Biochemist: The target is an IRS-type PTB domain-containing protein from a sea star (Asteroidea), possibly just one domain of it: MGGQQSTNGTDAYKVDIFGDSMRKKFDRGELKVTATHLCFVGAKNNFEWPLGDLKRFGQGKKVFSVELLDHNDILNTREVIFRSKSAQVICEDFREKLAALEESISRPAPETAPMVEAVS

The starting binder is this nanobody: EVQLVESGGGLVQPGGSLRLSCTTSTSISIFRSLGWYRQAPGKQRELVASISSRGSTNYADSMKGRFTISRDNARNTVFLEMNNLTTEDTAVYYCNASLNLARSGPKDYWGQGTQVTVSS

Predicted starting complex, target first:
């Protein structure tokens, strides 16, 4: 069962969220990776980051992490760490959503590959 | 490939108003920044206004109070409302969108431009 539940094509994962120190959990809640955003809903805090605001990501044994382009003042960090038994599944889900986004922005426009001549 | 299509330009008398629209081929919620730039004959392209994924706006000083940027995520559209136009606002106006992808880095997209002409 883990901490995930598939509804409408977006899984939710149970996570602890950490800011600038792994010594003290900042909050506990659910993480979702959507086609466009990384979303955390916690007991006291909600965070939402567009995938386009993330500089890099990483994975450890029970940790998934992202580096933000902008410092988050509430978490007091640019590196957000999620601890979860589902960390590897979360990272796989994130990688898939990121790859899908990358493909959607690199494809030729839907009207045609050579619509170019009609427009320019 | 991301396409940005501007519309709403044209000829207007001084003191008049125009509303520019920029429609994207992808969801605009994926972008870190959406904005409008302009380039008048013989001048360098300059920022007019930008809006972040969270709705934070930034305006060039000379546009404050006259121009308003806004976004409609449901219609994948960003707007520029221009009021109190003068001949100095005559330029080609360009829509811009940018994001950063965690593995492939920054991406930057431009529309073809729409002409705004303010004639006395």
């Amino acid at each position: 069962m883990g901490g995930q539940q598939s509804t409408n094509g977006t899984d939710a994962y149970k996570v602890d969220i950490f800011g600038d120190s792994m010594r003290k959990k900042f909050d506990r809640g659910e993480l979702k990776v959507t086609a466009t955003h990384l979303c955390f809903v916690g007991a006291k805090n909600n965070f939402e980051w567009p995938l386009g605001d993330l500089k890099r990501f990483g994975q450890g044994k029970k940790v998934f992490s992202v580096e933000l382009l902008d410092h988050n003042d509430i978490l007091n960090t640019r590196e957000v760490i999620f601890r979860s038994k589902s960390a590897q599944v979360i990272c796989e889900d994130f990688r898939e959503k990121l790859a899908a986004l990358e493909e959607s922005i690199s494809r030729p426009a839907p009207e045609t590959a050579p619509m170019v001549e009609a427009v320019s | 490939e991301v396409q940005l299509v501007e519309s709403g330009g044209g000829l207007v008398q001084p003191g008049g108003s125009l509303r520019l629209s920029c429609t994207t081929s992808t969801s605009i919620s994926i972008f870190r920044s959406l904005g409008w730039y302009r380039q008048a004959p013989g001048k360098q392209r300059e920022l007019v206004a930008s809006i972040s994924s969270r709705g934070s706006t930034n305006y060039a000083d000379s546009m404050k109070g006259r121009f308003t940027i806004s976004r409609d995520n449901a219609r994948n559209t960003v707007f520029l409302e221009m009021n109190n136009l003068t001949t100095e606002d005559t330029a080609v106006y360009y829509c811009n969108a940018s994001l950063n992808l965690a593995r492939s880095g920054p991406k930057d997209y431009w529309g073809q431009g729409t002409q705004v002409t303010v004639s006395s």

How does it sit?

Structural biologist: All the structures and outcomes here are computed, and none has been tested experimentally. Numbering runs sequentially along each chain, without an antibody scheme. The binder's CDR3 makes most of the contacts: its L101 rests against the target's helical L98, L101, E102 and I105, and its A102 against strand residues R56 and F57. In CDR1, R32 forms salt bridges with the target's D53 and D70.

Biochemist: What does A102V+S104N do to this parent sequence?

Structural biologist: Predicted binding is weaker. In CDR3, V102 adds the target's L54 and L98 to the alanine's contacts, but N104 loses the serine's hydrogen bond to target E102. The pose shifts, perhaps to fit the bulkier valine, and binder L99 leaves target G52.

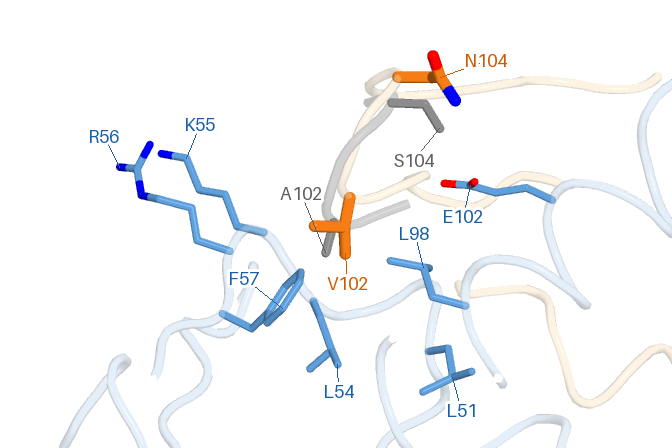
A102V+S104N near target L54, R56, F57, L98 and E102, with old side chains gray, new ones orange and target residues blue. Dashes in these pictures mark polar contacts in a single prediction; the discussion ignores those that don't recur across predictions.

Biochemist: And L101S+S104G?

Structural biologist: Predicted affinity is far lower, and the mutant has no reliable placement. Serine probably cannot replace leucine against the target's hydrophobic helix face, while glycine lacks the hydroxyl that bonded to target E102.

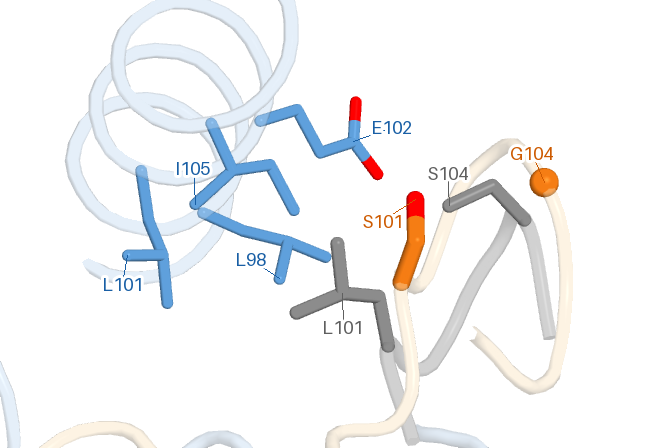
L101S+S104G laid onto the parent's pose, by target L98, L101, E102 and I105.

Biochemist: How about S53T+L99H?

Structural biologist: The predicted effect is strongly negative. S53, in CDR2, only grazes the target's P50 and D53, while binder L99 lies against target G52 and I105. Polar histidine may suit that spot poorly, but without a trustworthy pose the cause stays open.

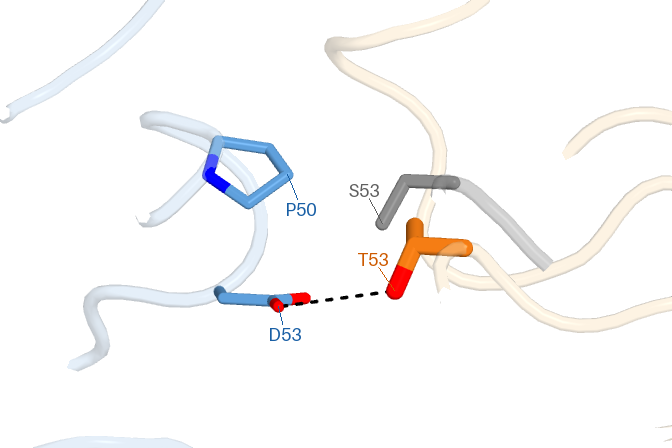
S53T beside target P50 and D53.

Biochemist: What happens with S104A+Y109R?

Structural biologist: Predicted affinity is about the same. A104 trades the hydrogen bond to target E102 for simple packing. At CDR3 position 109, tyrosine skimmed target I105, whereas arginine bonds to the backbone of target I105 and R107. Binder L101 loses its contact with I105, so gains and losses may cancel.

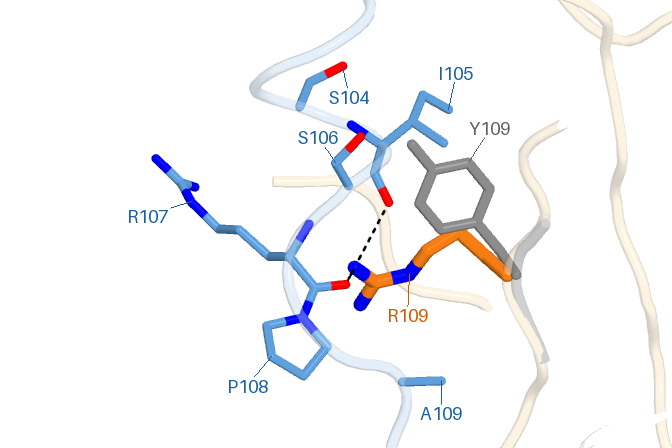
Y109R near target I105, R107 and P108, with the old binder laid onto the new pose.

Biochemist: And the prolines of N100P+A102P?

Structural biologist: Predicted binding is much weaker, with no dependable pose. The parent's N100 hydrogen-bonds to the backbone of target G52 and L54, and its A102 sits against R56 and F57. Proline has no backbone NH and restricts the chain, so the pair may distort CDR3.

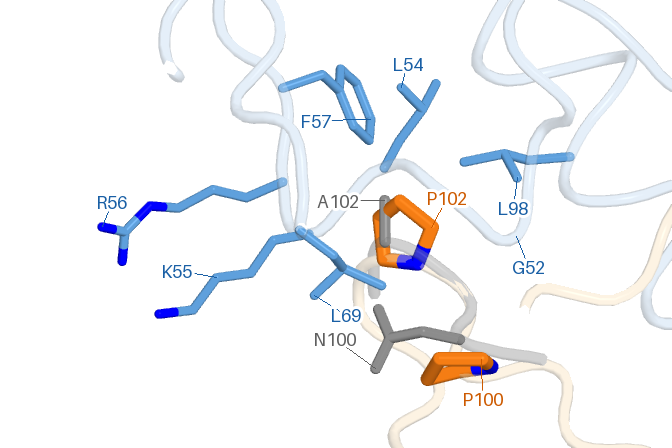
N100P+A102P near target G52, L54, R56, F57 and L69.

Biochemist: What about S53A+R103Y?

Structural biologist: The predicted effect is neutral. A53 still just brushes target P50. In CDR3, Y103 lies on target F57 as the arginine did, and removes a positive charge near target R95, with no evident net benefit.

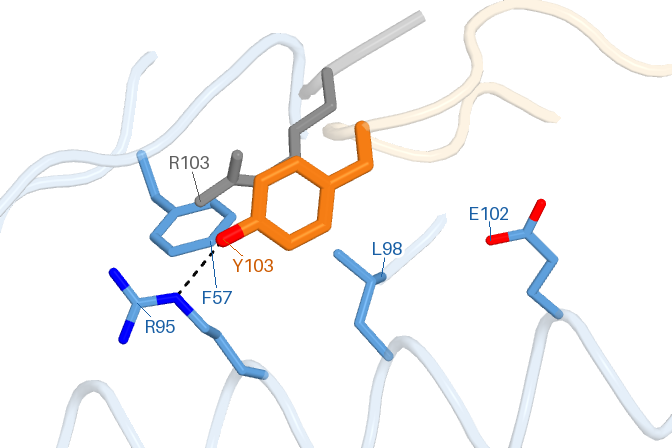
R103Y among target F57, R95, L98 and E102.

Biochemist: How does S29E+A102R fare?

Structural biologist: Predicted affinity decreases sharply, and no convincing pose emerges. S29, in CDR1, has only glancing contact with target T36, H37 and P50. Arginine at 102 would put a long, positive side chain beside target R56, a plausible source of trouble, though the glutamate could contribute.

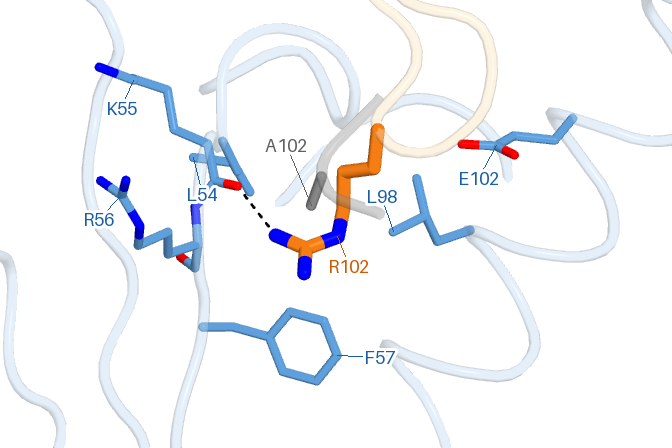
A102R near target K55, R56, F57 and L98.

Biochemist: And S29Y+S53K?

Structural biologist: Predicted binding is weaker. Where both serines hardly reached the target, Y29 now packs against its H37, and K53 forms salt bridges with its D53 and D70. These contacts look favorable and don't explain the result.

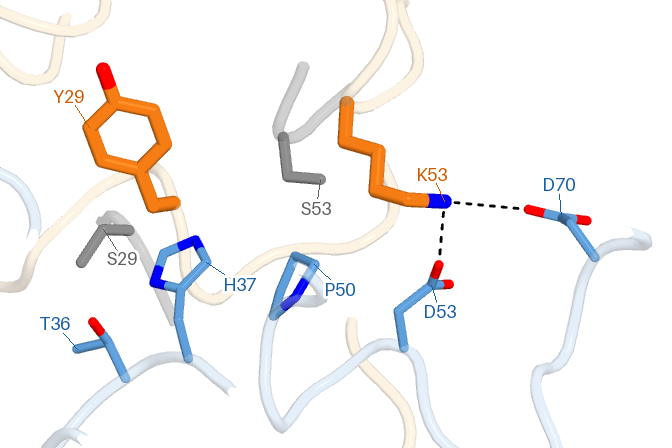
S29Y+S53K near target H37, P50, D53 and D70.

Biochemist: What does S53V+R103P give?

Structural biologist: Predicted affinity increases, and this mutant becomes the parent sequence. V53 settles against target P50, G52 and D53, making fuller contact than serine. P103 leaves target F57 for L98, A99 and E102, where its nonpolar ring probably suits the helix surface. The pose shifts: binder S29 gains a backbone hydrogen bond to target G52, and binder R54 meets target D53 as R32 gives up its salt bridges.

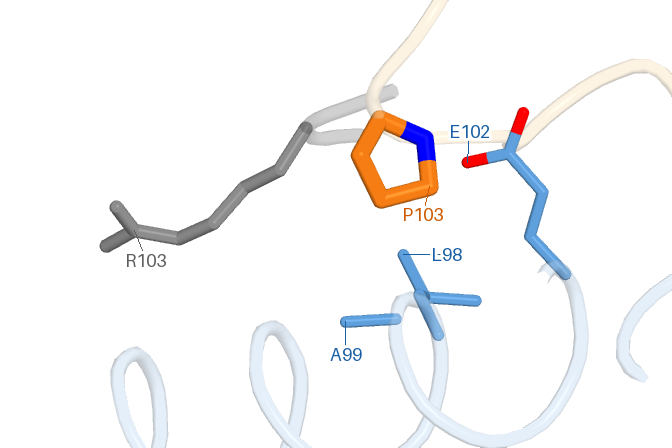
R103P by target L98, A99 and E102, with the old binder laid onto the new pose.

Biochemist: From there, what about R54S+P103R?

Structural biologist: The predicted effect is negative. In CDR2, S54 makes no lasting contact, whereas the arginine paired with target D53 and D70. R103 returns to target F57 and gains a salt bridge to E102, but the pose moves and the bond from binder S29 to target G52 disappears. R32 recovers its salt bridges, apparently without making up the loss.

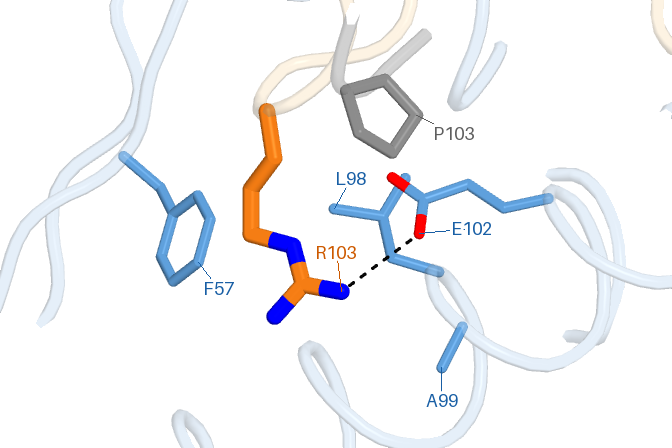
P103R near target F57, L98 and E102, with the old binder laid onto the new pose.

Biochemist: And I30L+V53Y?

Structural biologist: Predicted affinity is much lower, with no credible pose. The parent's I30, in CDR1, contacts target T36, L101 and I105, and leucine branches differently. Tyrosine may also be too large for the valine's place against target P50 and G52.

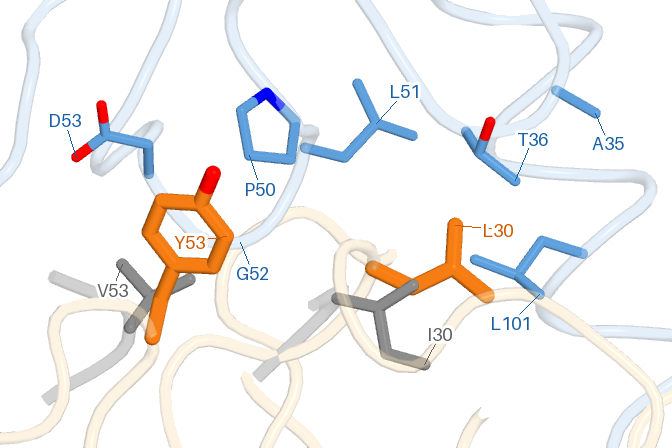
I30L+V53Y near target T36, P50, G52, D53 and L101.

Biochemist: What comes of L101T+S104A?

Structural biologist: Predicted binding is far weaker, and the placement is uncertain. In this parent, binder L101 nestles among target L54, F94 and L98, while binder S104 hydrogen-bonds to target E102. A104 was tolerated in an earlier pair, so I suspect the small, polar threonine.

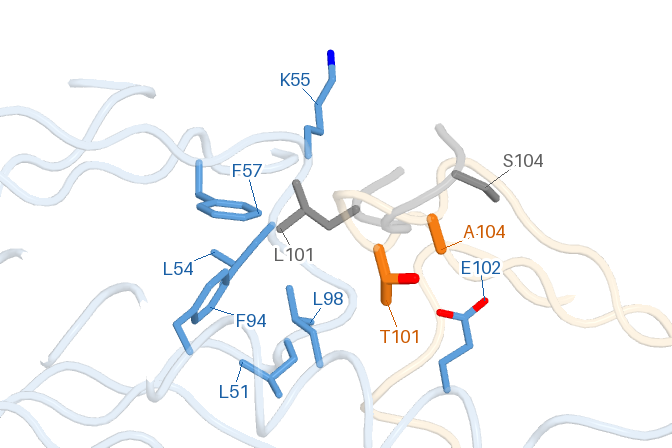
L101T+S104A near target L54, F94, L98 and E102.

Biochemist: How about N100L+L101F?

Structural biologist: Predicted affinity is higher, so both substitutions enter the parent sequence. F101 keeps the leucine's partners and also reaches target K55, R56 and F57, suggesting that the ring fills the groove between helix and strand more completely. L100 exchanges hydrogen bonds to the backbone of target L54 and K55 for hydrophobic contact with L69. As the pose adjusts, binder R54 gains a bond to the backbone of target D70. Either substitution could be responsible.

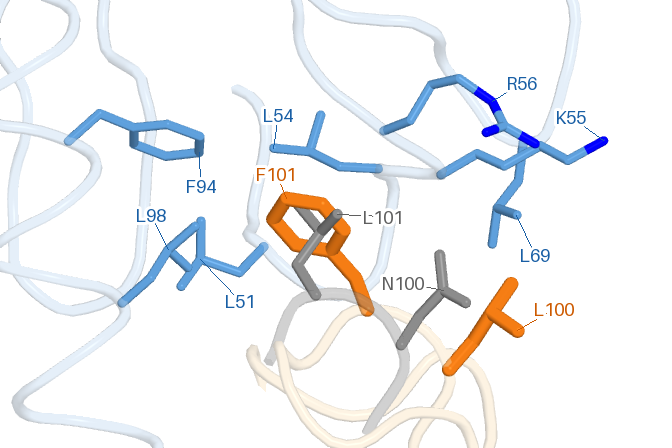
N100L+L101F among target L54, K55, R56, L69, F94 and L98.

Biochemist: And S27P+V53I?

Structural biologist: Predicted affinity drops steeply. P27, in CDR1, packs against target T36, which serine only brushed, and I53 keeps the valine's partners. However, binder R54 loses its bonds to the backbone of target D70 and H71. The longer isoleucine may nudge its neighbor, or proline may alter CDR1.

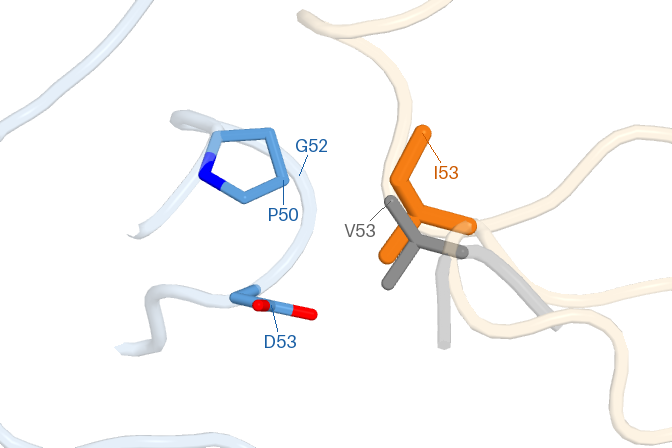
V53I against target P50, G52 and D53.

Biochemist: What about V53S+R54S?

Structural biologist: Predicted binding is weaker. S53 hydrogen-bonds to target G52 and D53 but gives up the valine's packing on P50. S54 scarcely reaches target D53 and D70, losing the arginine's salt bridge and backbone bonds. The new polar contacts seem an inadequate replacement.

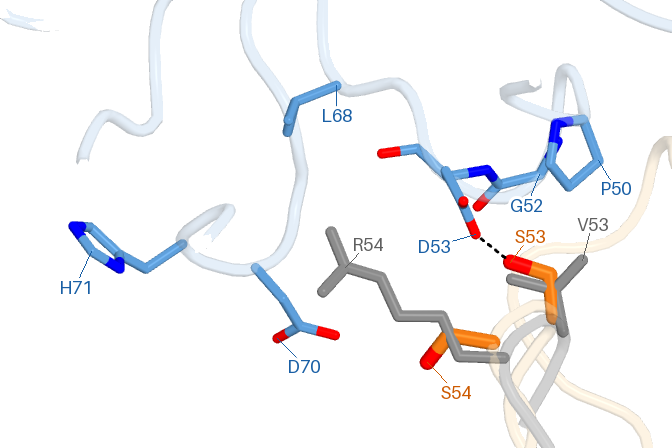
V53S+R54S near target P50, G52, D53, D70 and H71.

Biochemist: And R54Y+Y109V?

Structural biologist: The predicted effect is strongly negative. Y54 contacts target P50, D53 and D70 and hydrogen-bonds to D53, but has no charge to complement the aspartates. V109 sits more firmly on target I105 than tyrosine did, yet the pose shifts and binder L100 leaves target L69.

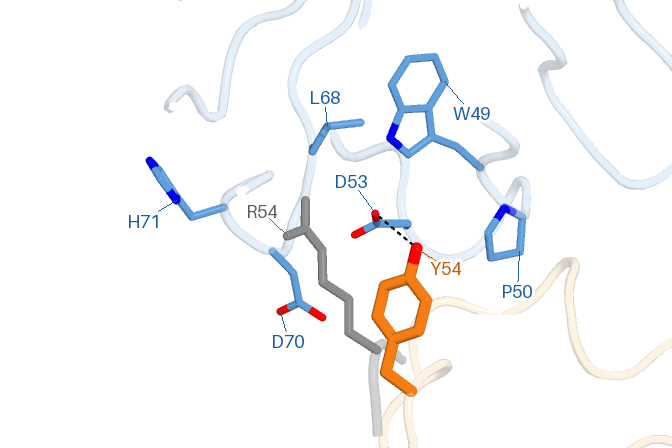
R54Y near target P50, D53, D70 and H71.

Biochemist: What does K107R+Y109F do?

Structural biologist: Predicted affinity increases, making this the new parent sequence. The lysine in CDR3 had no stable partner, whereas the arginine forms a salt bridge with target E102. F109 only skims target I105, as tyrosine did. The salt bridge is the likelier explanation, though neither substitution appears alone.

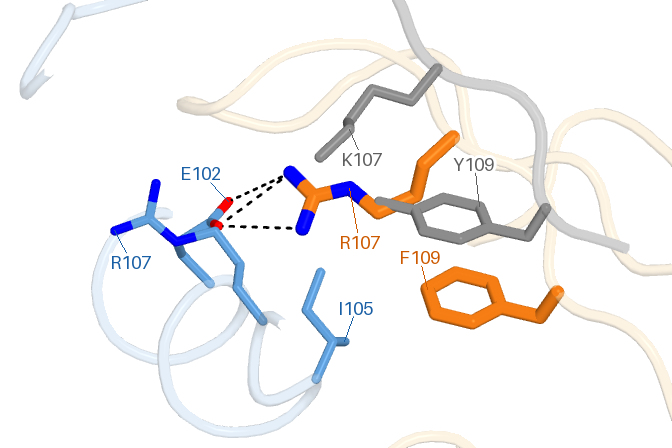
K107R+Y109F near target E102, I105 and R107.

Biochemist: And R54V+R107N?

Structural biologist: Predicted binding is much weaker, with no reliable pose. Valine removes the positive charge facing target D53 and D70, and asparagine removes the one paired with target E102. Losing charge pairing at both sites probably costs the mutant its hold.

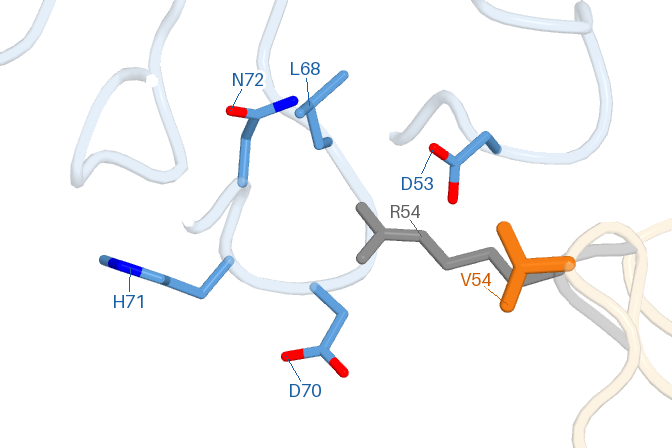
R54V laid onto the parent's pose, near target D53, D70 and H71.

Biochemist: Which design comes out best overall?

Structural biologist: The one carrying S53V+N100L+L101F+R103P+K107R+Y109F. Its interface is confidently modelled, and its predicted affinity is far higher than the starting design's. Its sequence is: EVQLVESGGGLVQPGGSLRLSCTTSTSISIFRSLGWYRQAPGKQRELVASISVRGSTNYADSMKGRFTISRDNARNTVFLEMNNLTTEDTAVYYCNASLLFAPSGPRDFWGQGTQVTVSS

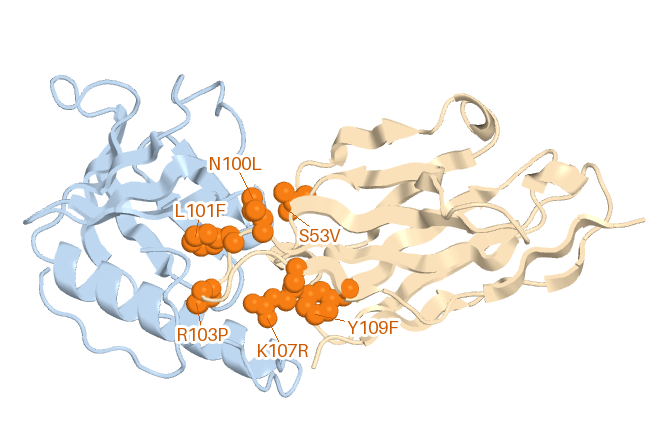
The whole final complex, with the target pale blue, the binder pale orange and side chains that differ from the start as orange spheres.

Biochemist: So what does this target want from a binder?

Structural biologist: The predictions favor a large hydrophobic side chain at binder position 101, with phenylalanine filling the groove lined by target L54, F57, F94 and L98. Around it, they favor leucine at 100 against target L69, a small alanine at 102 and proline at 103 against the helix. Compact valine at 53 suits target P50 and G52. Arginine at 54 complements target D53 and D70, while arginine at 107 and serine at 104 engage target E102.

They disfavor small polar residues at binder 101, anything tried in place of alanine at 102, side chains larger than valine at 53, and loss of arginine at 54. All the substitutions come in pairs, so these preferences are inferences, and extra contacts alone do not guarantee stronger predicted binding.